Mutating a nanobody against ribonuclease VapC

The target is ribonuclease VapC from Actinomycetota: MTVVVDTNVVLAALDPHDEEHARALAWYDLVDEDLVTTPLAVAEMDYLVARRSGRPGTQLLMTDLEAGALQVRWWATAMIETLAIARRWPELGLTDASLLALAPVVRTDRIATFDRRHFDAPRTADGDHFTLLP

The starting nanobody, numbered sequentially along its chain, is: EVQLLESGGGLVQPGGSLRLSCAASGRSISSLVLAWFRQAPGKERELVSEIFYEGRANYADSVKGRFTISRDNSKNTLYLQMNSLKPEDTAVYYCNAVKRFGYSETEYWGQGTLVTVSS

Co-folded model of the target and the binder:
């Protein structure tokens, strides 16, 4: 089983001062699924973690990526699919759109995010809501 | 929860070969750092080999060129191919998996499988 992971969950897990830190870690302790994300989300994570926590934070992020705690996926048509979603849902940035593009590729409807508003309106291919975690 | 079950140990003559397996259950191993450790009688447990999710592997100097670690994510199984075995390789071999994310780290251990190399 697989969960698509948004930037803000990773930021919360990597920053002890984030108000969602304890919730992110408690969720992660229970997770038995693979965690996947996109290079666009990783670039955003790197930028924001560096601003919040400096080098210690970005070193944690790099270690997690090396260990496979977050698996990065980018397939041949990823950019085209991301752009199609971003054009349909103009309020989404390309990063969020890339996460929505990834979900069907890894055959999941589960997205880990603390920003539920961005993911309420888009639908799976079957017309259902995404399952938002935690 | 990850459960690890080793198999493939046994008695073998010097110069022989064995293949150890570690079947994992409870979750996919694809996002875990996997390793083999061993512990000989009266000695501390030592790392034999580890493999990362992308396939990069490290080996203890004492086993380089003789042992090969591998993983099969579709079978949720870690392997150790042990060739050119020596009496000094006699030990209980343990499968190890590490689940980590930021400040959270959990280690899982198997029960071990005995390898005896006797002349």
């Amino acid at each position: 089983m697989t969960v698509v992971v948004d930037t803000n969950v990773v930021l919360a897990a990597l920053d002890p001062h984030d108000e969602e830190h304890a919730r992110a870690l408690a969720w992660y302790d229970l997770v038995d699924e693979d965690l996947v994300t996109t290079p666009l989300a990783v670039a955003e994570m790197d930028y924001l973690v560096a601003r919040r926590s400096g080098r210690p934070g970005t070193q944690l992020l790099m270690t997690d990526l090396e260990a496979g705690a977050l698996q990065v996926r980018w397939w041949a048509t990823a950019m085209i699919e991301t752009l199609a979603i971003a054009r349909r849902w103009p309020e989404l940035g390309l990063t969020d759109a890339s996460l929505l593009a990834l979900a069907p590729v890894v055959r999941t409807d589960r997205i880990a995010t603390f920003d539920r508003r961005h993911f309420d309106a888009p639908r799976t291919a079957d017309g259902d809501h995404f399952t938002l975690l935690p | 929860e990850v459960q690890l079950l080793e198999s493939g140990g046994g008695l073998v003559q010097p110069g022989g070969s064995l293949r150890l397996s570690c079947a994992a259950s409870g979750r996919s191993i694809s996002s875990l750092v996997l390793a083999w450790f061993r512990q000989a009688p009266g000695k501390e447990r030592e790392l034999v080999s580890e493999i990362f999710y992308e396939g990069r592997a490290n080996y203890a100097d004492s086993v380089k060129g003789r042992f090969t670690i591998s993983r099969d994510n579709s079978k949720n199984t870690l392997y150790l191919q042990m060739n050119s075995l020596k009496p000094e390789d006699t030990a209980v071999y343990y499968c190890n998996a590490v689940k980590r994310f930021g400040y959270s780290e959990t280690e899982y251990w198997g029960q071990g499988t005995l390898v005896t190399v006797s002349s």

All structures here are predicted, and every outcome is computed from them rather than measured.

1. The first step is S28I/F52G/F101V/S104G. Binder S28 and S104 hydrogen-bond to target D34 and D29 respectively, F52 grazes target E66, and F101 packs against target V10, A13, Y28, D64 and L70. The variant ranks far worse, with no reliable pose. Shrinking F101 may leave a hydrophobic gap, but any of the mutations could be responsible.

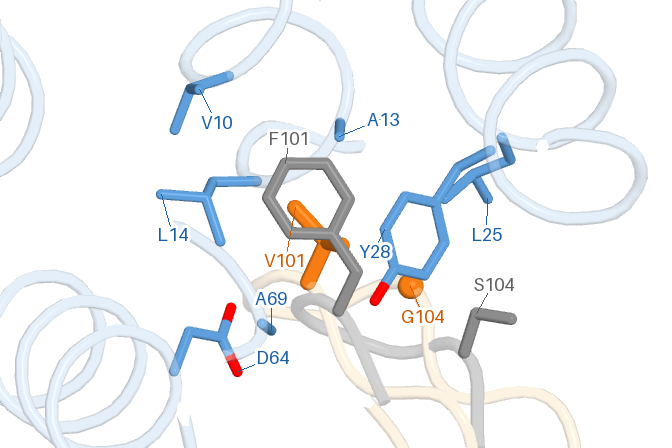
F101V and S104G near target A13, L25 and Y28, with old side chains gray, new ones orange and target residues blue. Here and below, any dashes link polar atoms that lie close in one sampled model; a bond that most other predictions lack is treated as absent in the text.

2. S28D/Y53W/F101V/Y103L again alters S28 and F101, along with Y53, which rests on target G68 and Q71, and Y103, which covers target L14, P16 and L60. It underperforms badly in silico and cannot be placed with confidence. Aspartate beside the target's D34 could be repelled, though the shared F101V is also a suspect.

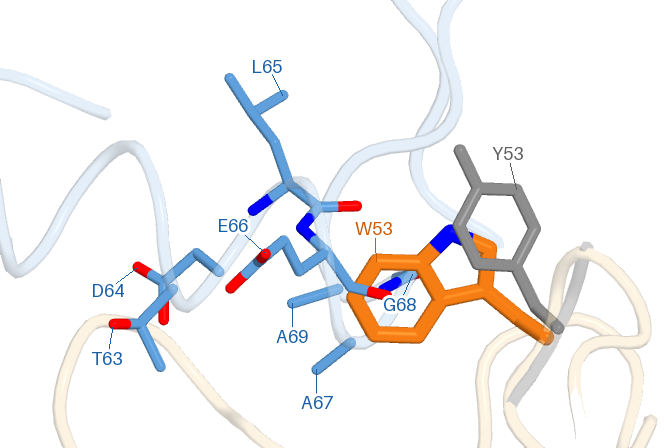
Y53W near target A67, G68 and A69, with the variant laid onto the parent's pose.

3. G26S/V33F changes CDR1, where G26 brushes target D32 and V33 packs against target A67. This pair ranks lower, and its pose is uncertain. Phenylalanine may be too bulky here, or the loop may need glycine's flexibility.

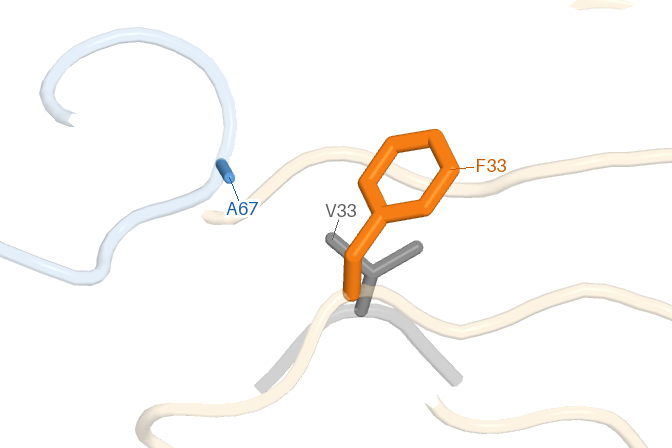
V33F beside target A67.

4. Y53I replaces the CDR2 ring lying on target G68 and Q71. The modelled interface improves, and this becomes the parent sequence. I53 packs against target G68 and A69 and forms a backbone-to-backbone hydrogen bond with A67, suggesting that a smaller hydrophobic side chain lets the main chains approach. Binder R27 also gains a salt bridge to target D32, while S30 trades its bond to target D34 for the D32 backbone.

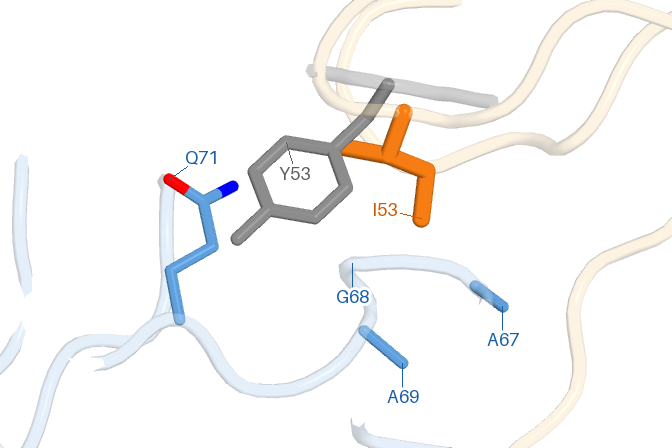
Y53I near target A67, G68, A69 and Q71, with the old binder laid onto the new pose.

5. K99R alters a CDR3 lysine that lies against target Y28 and D29 and hydrogen-bonds to the V31 backbone. By the model, the variant is far less likely to bind. No dependable pose emerges to explain why; keeping the positive charge is evidently not enough in this sequence.

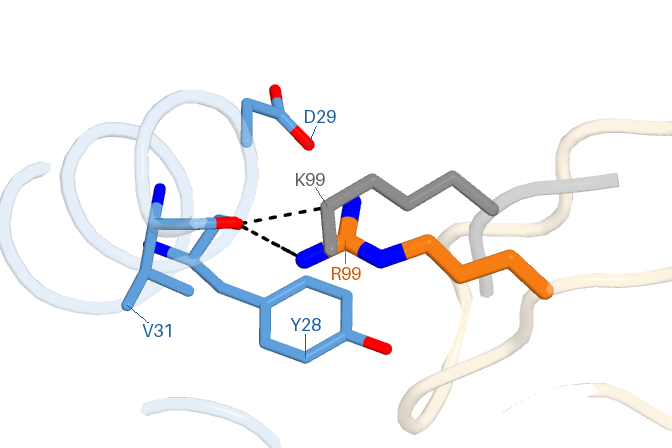
K99R near target Y28, D29 and V31.

6. F52M/K99R pairs that lysine mutation with a change at F52, which now packs against target A67. The ranking is about level, and the parent sequence stays. M52 keeps the A67 contact, and R99 hydrogen-bonds to the target backbone at Y28 and V31. Methionine appears to offset the cost of arginine, perhaps because its flexibility lets the binder settle differently.

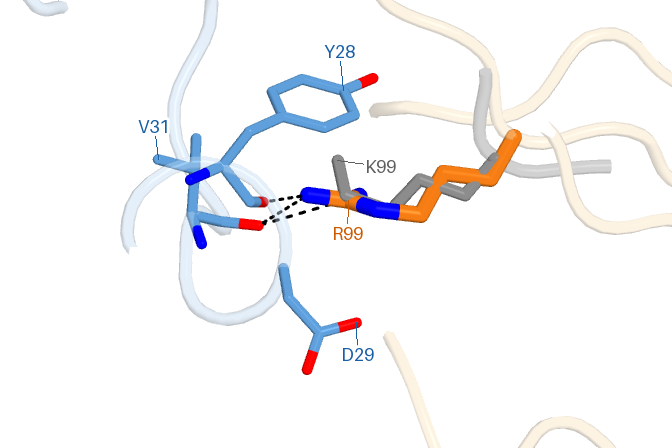
K99R beside target Y28, D29 and V31.

7. K99R/G102A combines the same lysine mutation with one at G102, whose backbone hydrogen-bonds to target D64. The modelled interface deteriorates sharply. A102 keeps that bond and adds packing against target A13 and L14, but R99 has no bond to target V31, and binder F52 leaves target A67. Alanine's extra packing does not seem to rescue R99 here.

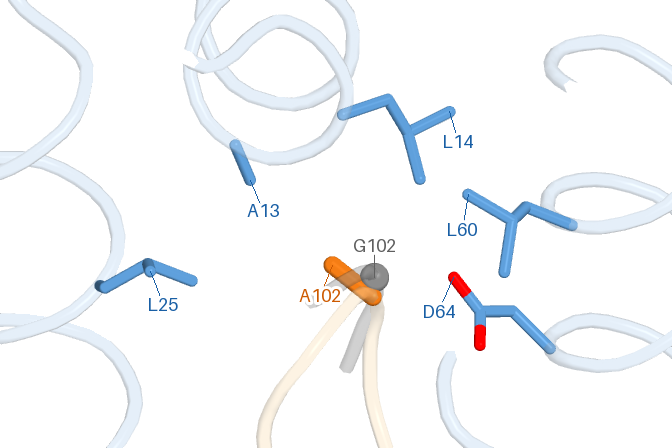
G102A among target A13, L14 and D64.

8. F52R/I53Y/E105R/T106K changes F52 and I53, both at the target's A67 to A69 stretch, plus E105, which has no lasting contact, and T106, which skims target D29. It ranks far lower, without a trustworthy pose. Undoing Y53I probably contributes, and the added positive charges cannot be judged separately.

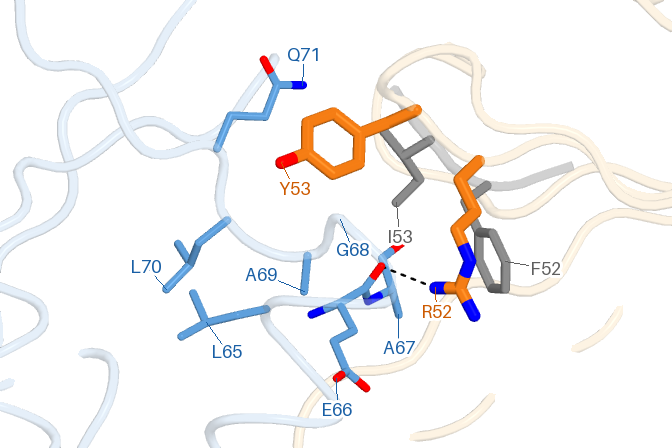
I53Y and F52R near target E66, A67, G68 and A69.

9. In F101Y/S104D, the outgoing phenylalanine packs against target V10, A13, Y28 and D64, and the serine against target L25. The variant underperforms in silico. Y101 retains only A13 and Y28, and D104 hardly reaches L25. A hydroxyl and a negative charge may both sit poorly on this largely hydrophobic surface.

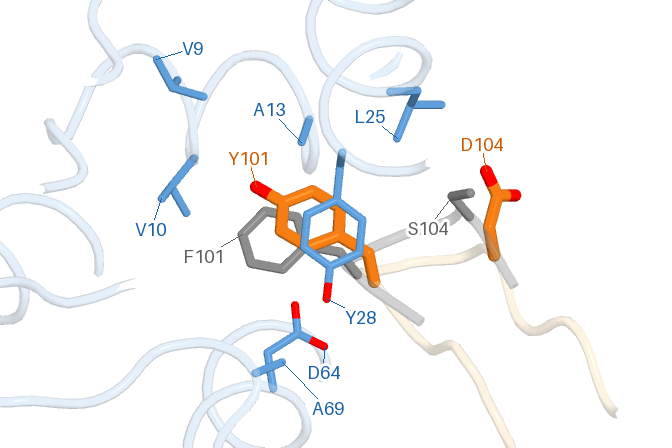
F101Y and S104D near target V10, A13, L25 and Y28.

10. R27G/Y103G removes two large side chains. R27 forms a salt bridge with target D32 and bonds to the D29 and V31 backbone, while Y103 covers target L14, P16 and L60. The result ranks much worse and has no settled pose. Glycine can supply neither the charge pairing nor the packing, and may loosen both loops.

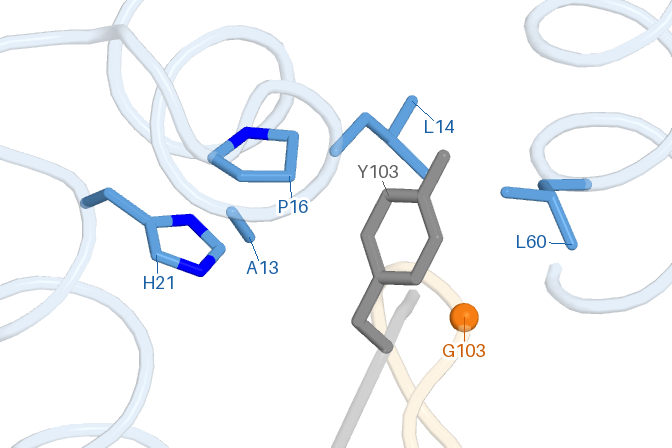
Y103G near target L14, P16 and L60.

11. F52M/K99R/G102A/T106S revisits F52 (on target A67), K99 (on target Y28, D29 and V31) and G102 (bonded to target D64), and adds T106, at the fringe of target D29. It outperforms the parent sequence in silico and replaces it. M52 holds A67, R99 bonds to the Y28 and V31 backbone, A102 packs against A13 and L14, and S106 makes no persistent contact. Given steps 5 to 7, the mutations seem to depend on one another, so none earns the credit alone.

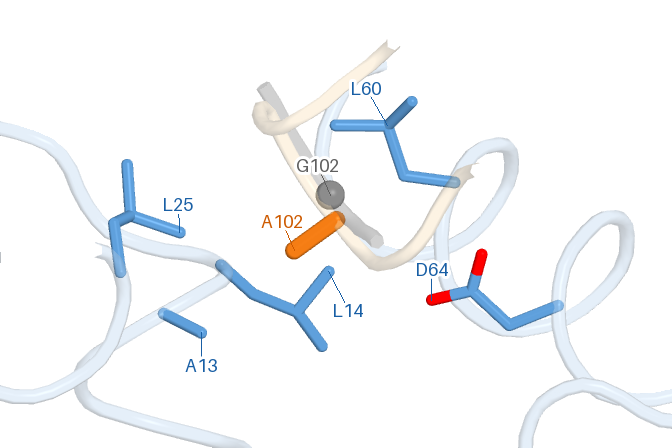
G102A beside target A13, L14 and D64.

12. I53P/R56K changes CDR2, where I53 bonds to the backbone of target A67 and R56 to that of target E66. The variant ranks far lower. Both bonds vanish, and binder M52 loses A67 too. Proline has no backbone NH to donate and lysine is shorter than arginine, either of which could loosen this edge.

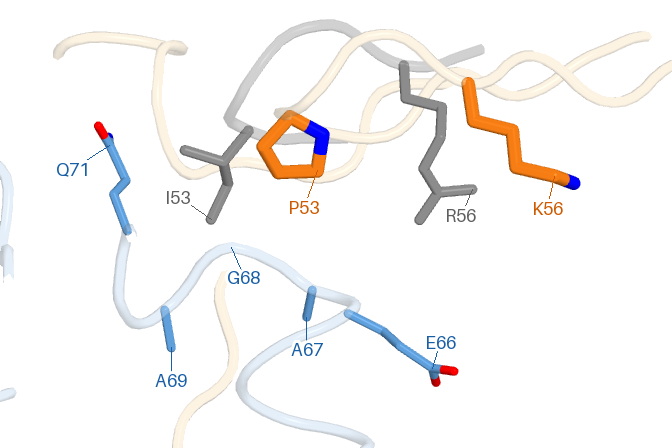
I53P and R56K near target E66, A67 and G68.

13. S31Q/Y103L changes S31, which has no stable contact, and Y103, which lies on target L14, P16, H21 and L60. This variant ranks higher and is the new parent sequence. Q31 packs against target D32 and E33 and hydrogen-bonds to D34, while L103 keeps L14, P16 and H21. Binder R27 moves its salt bridge to target D29. Glutamine's reach is a plausible source of the gain, though it is not tested alone.

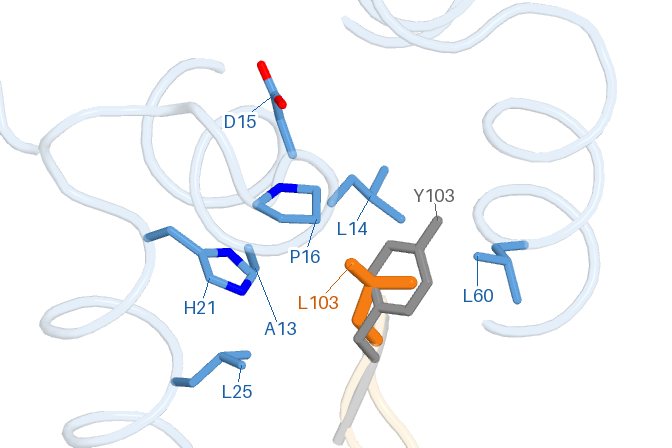
Y103L among target L14, P16 and H21.

14. M52L/E54A/L103W/S104K alters M52, on target A67; E54, loosely near target E66 to G68 and Q71; L103, on target L14, P16 and H21; and S104, on target Y28. Predicted binding becomes much less likely. L52 keeps A67, but W103 exchanges P16 and H21 for L60, and K104 leaves Y28. The larger CDR3 side chains may not fit the parent's arrangement.

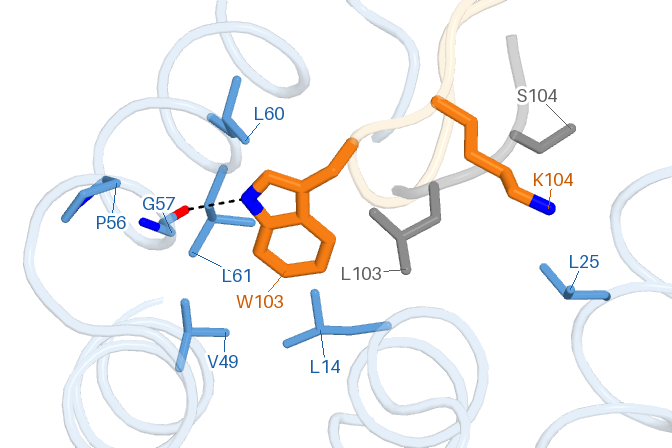
L103W and S104K near target L14, L25 and L60.

15. R27I/R56G replaces two arginines: R27 forms a salt bridge and a hydrogen bond with target D29, and R56 bonds to the target's E66 backbone. The modelled interface deteriorates greatly. Neither replacement holds a contact, and a new salt bridge from binder E54 to target R73 does not compensate. One or both arginines probably anchor the binder.

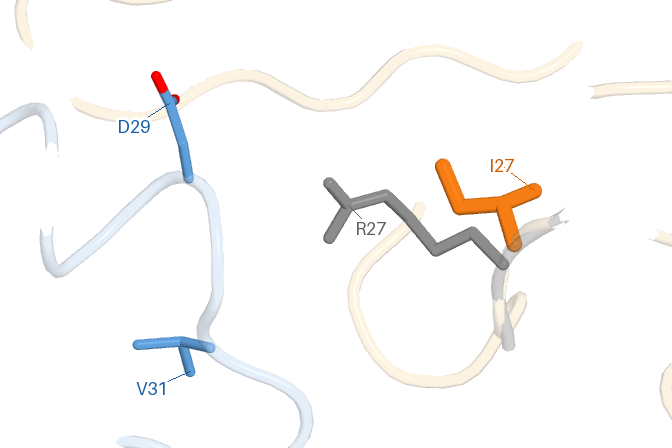
R27I near target D29 and V31.

16. F101Y, now alone, adds a hydroxyl to the ring packed against target A13, Y28 and L35. It ranks far worse. Y101 keeps only Y28, and binder R27 loses its hold on target D29. The pocket likely has no room or suitable partner for the hydroxyl, consistent with step 9.

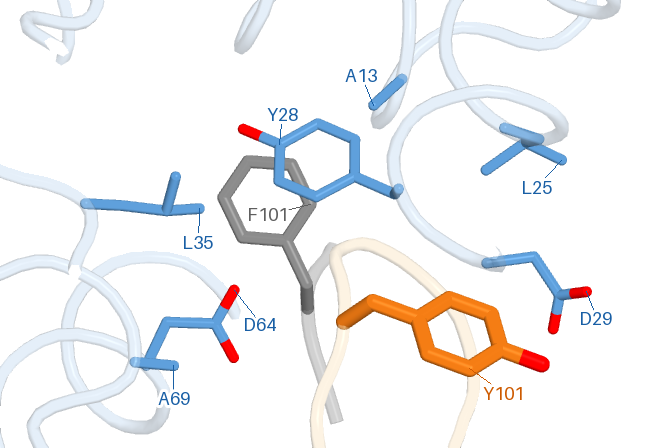
F101Y among target A13, Y28 and L35.

17. E54T/R100N/F101W/S104A changes the loosely engaged E54; R100, which bonds through its backbone to target Y28 and packs against T63; F101, in the same pocket; and S104, on target Y28. It underperforms by a wide margin in silico. W101 packs broadly, including against target V10, A13 and Y28, and T54 meets target Q71, but N100 and A104 make only glancing contact. Losing R100's interactions, or crowding by tryptophan, may outweigh the new packing.

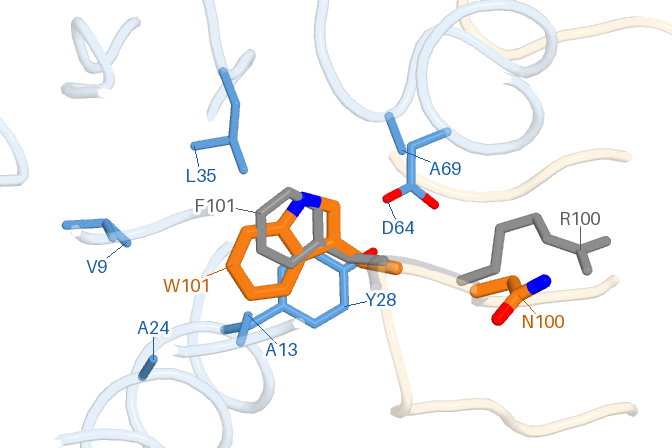
F101W and R100N near target A13, Y28, L35 and D64.

The best design comes from step 13. It carries S31Q/F52M/Y53I/K99R/G102A/Y103L/T106S, has a confidently predicted interface and ranks far better than the start.

Its sequence is: EVQLLESGGGLVQPGGSLRLSCAASGRSISQLVLAWFRQAPGKERELVSEIMIEGRANYADSVKGRFTISRDNSKNTLYLQMNSLKPEDTAVYYCNAVRRFALSESEYWGQGTLVTVSS

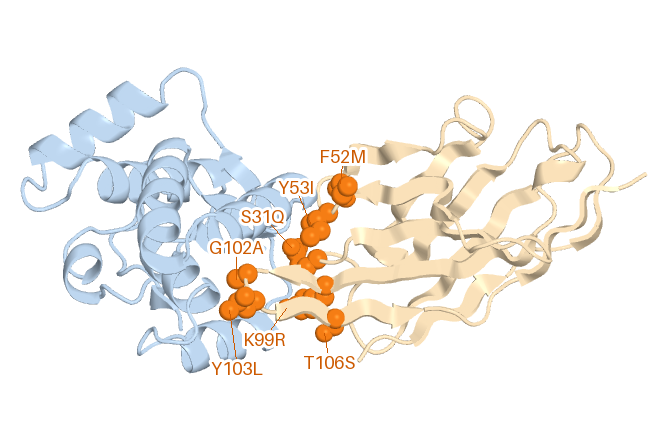
The final complex, with the target pale blue, the binder pale orange and side chains that differ from the start as orange spheres.

The predictions favor a binder whose CDR3 fits the target's helical surface with nonpolar side chains: phenylalanine at 101 against target A13, Y28 and L35, alanine at 102 against A13 and L14, and leucine at 103 against L14, P16 and H21. Beside them, binder R99 and R100 hydrogen-bond to target Y28, with R99 favored only together with M52, A102 and S106.

The target's acidic stretch from D29 to D34 suits positive charge and hydrogen-bond donors, supplied by binder R27, S28, S30 and Q31. Its E66 to A69 segment suits isoleucine at binder position 53, flanked by M52 and an R56 that reaches the target backbone.

The clearest thing to avoid is tyrosine at binder position 101 or 53. With less certainty, because they are tested in groups, the predictions also disfavor valine or tryptophan at 101, proline at 53, glycine or tryptophan at 103, charged residues at 104, and loss of the arginines at 27, 56 and 100.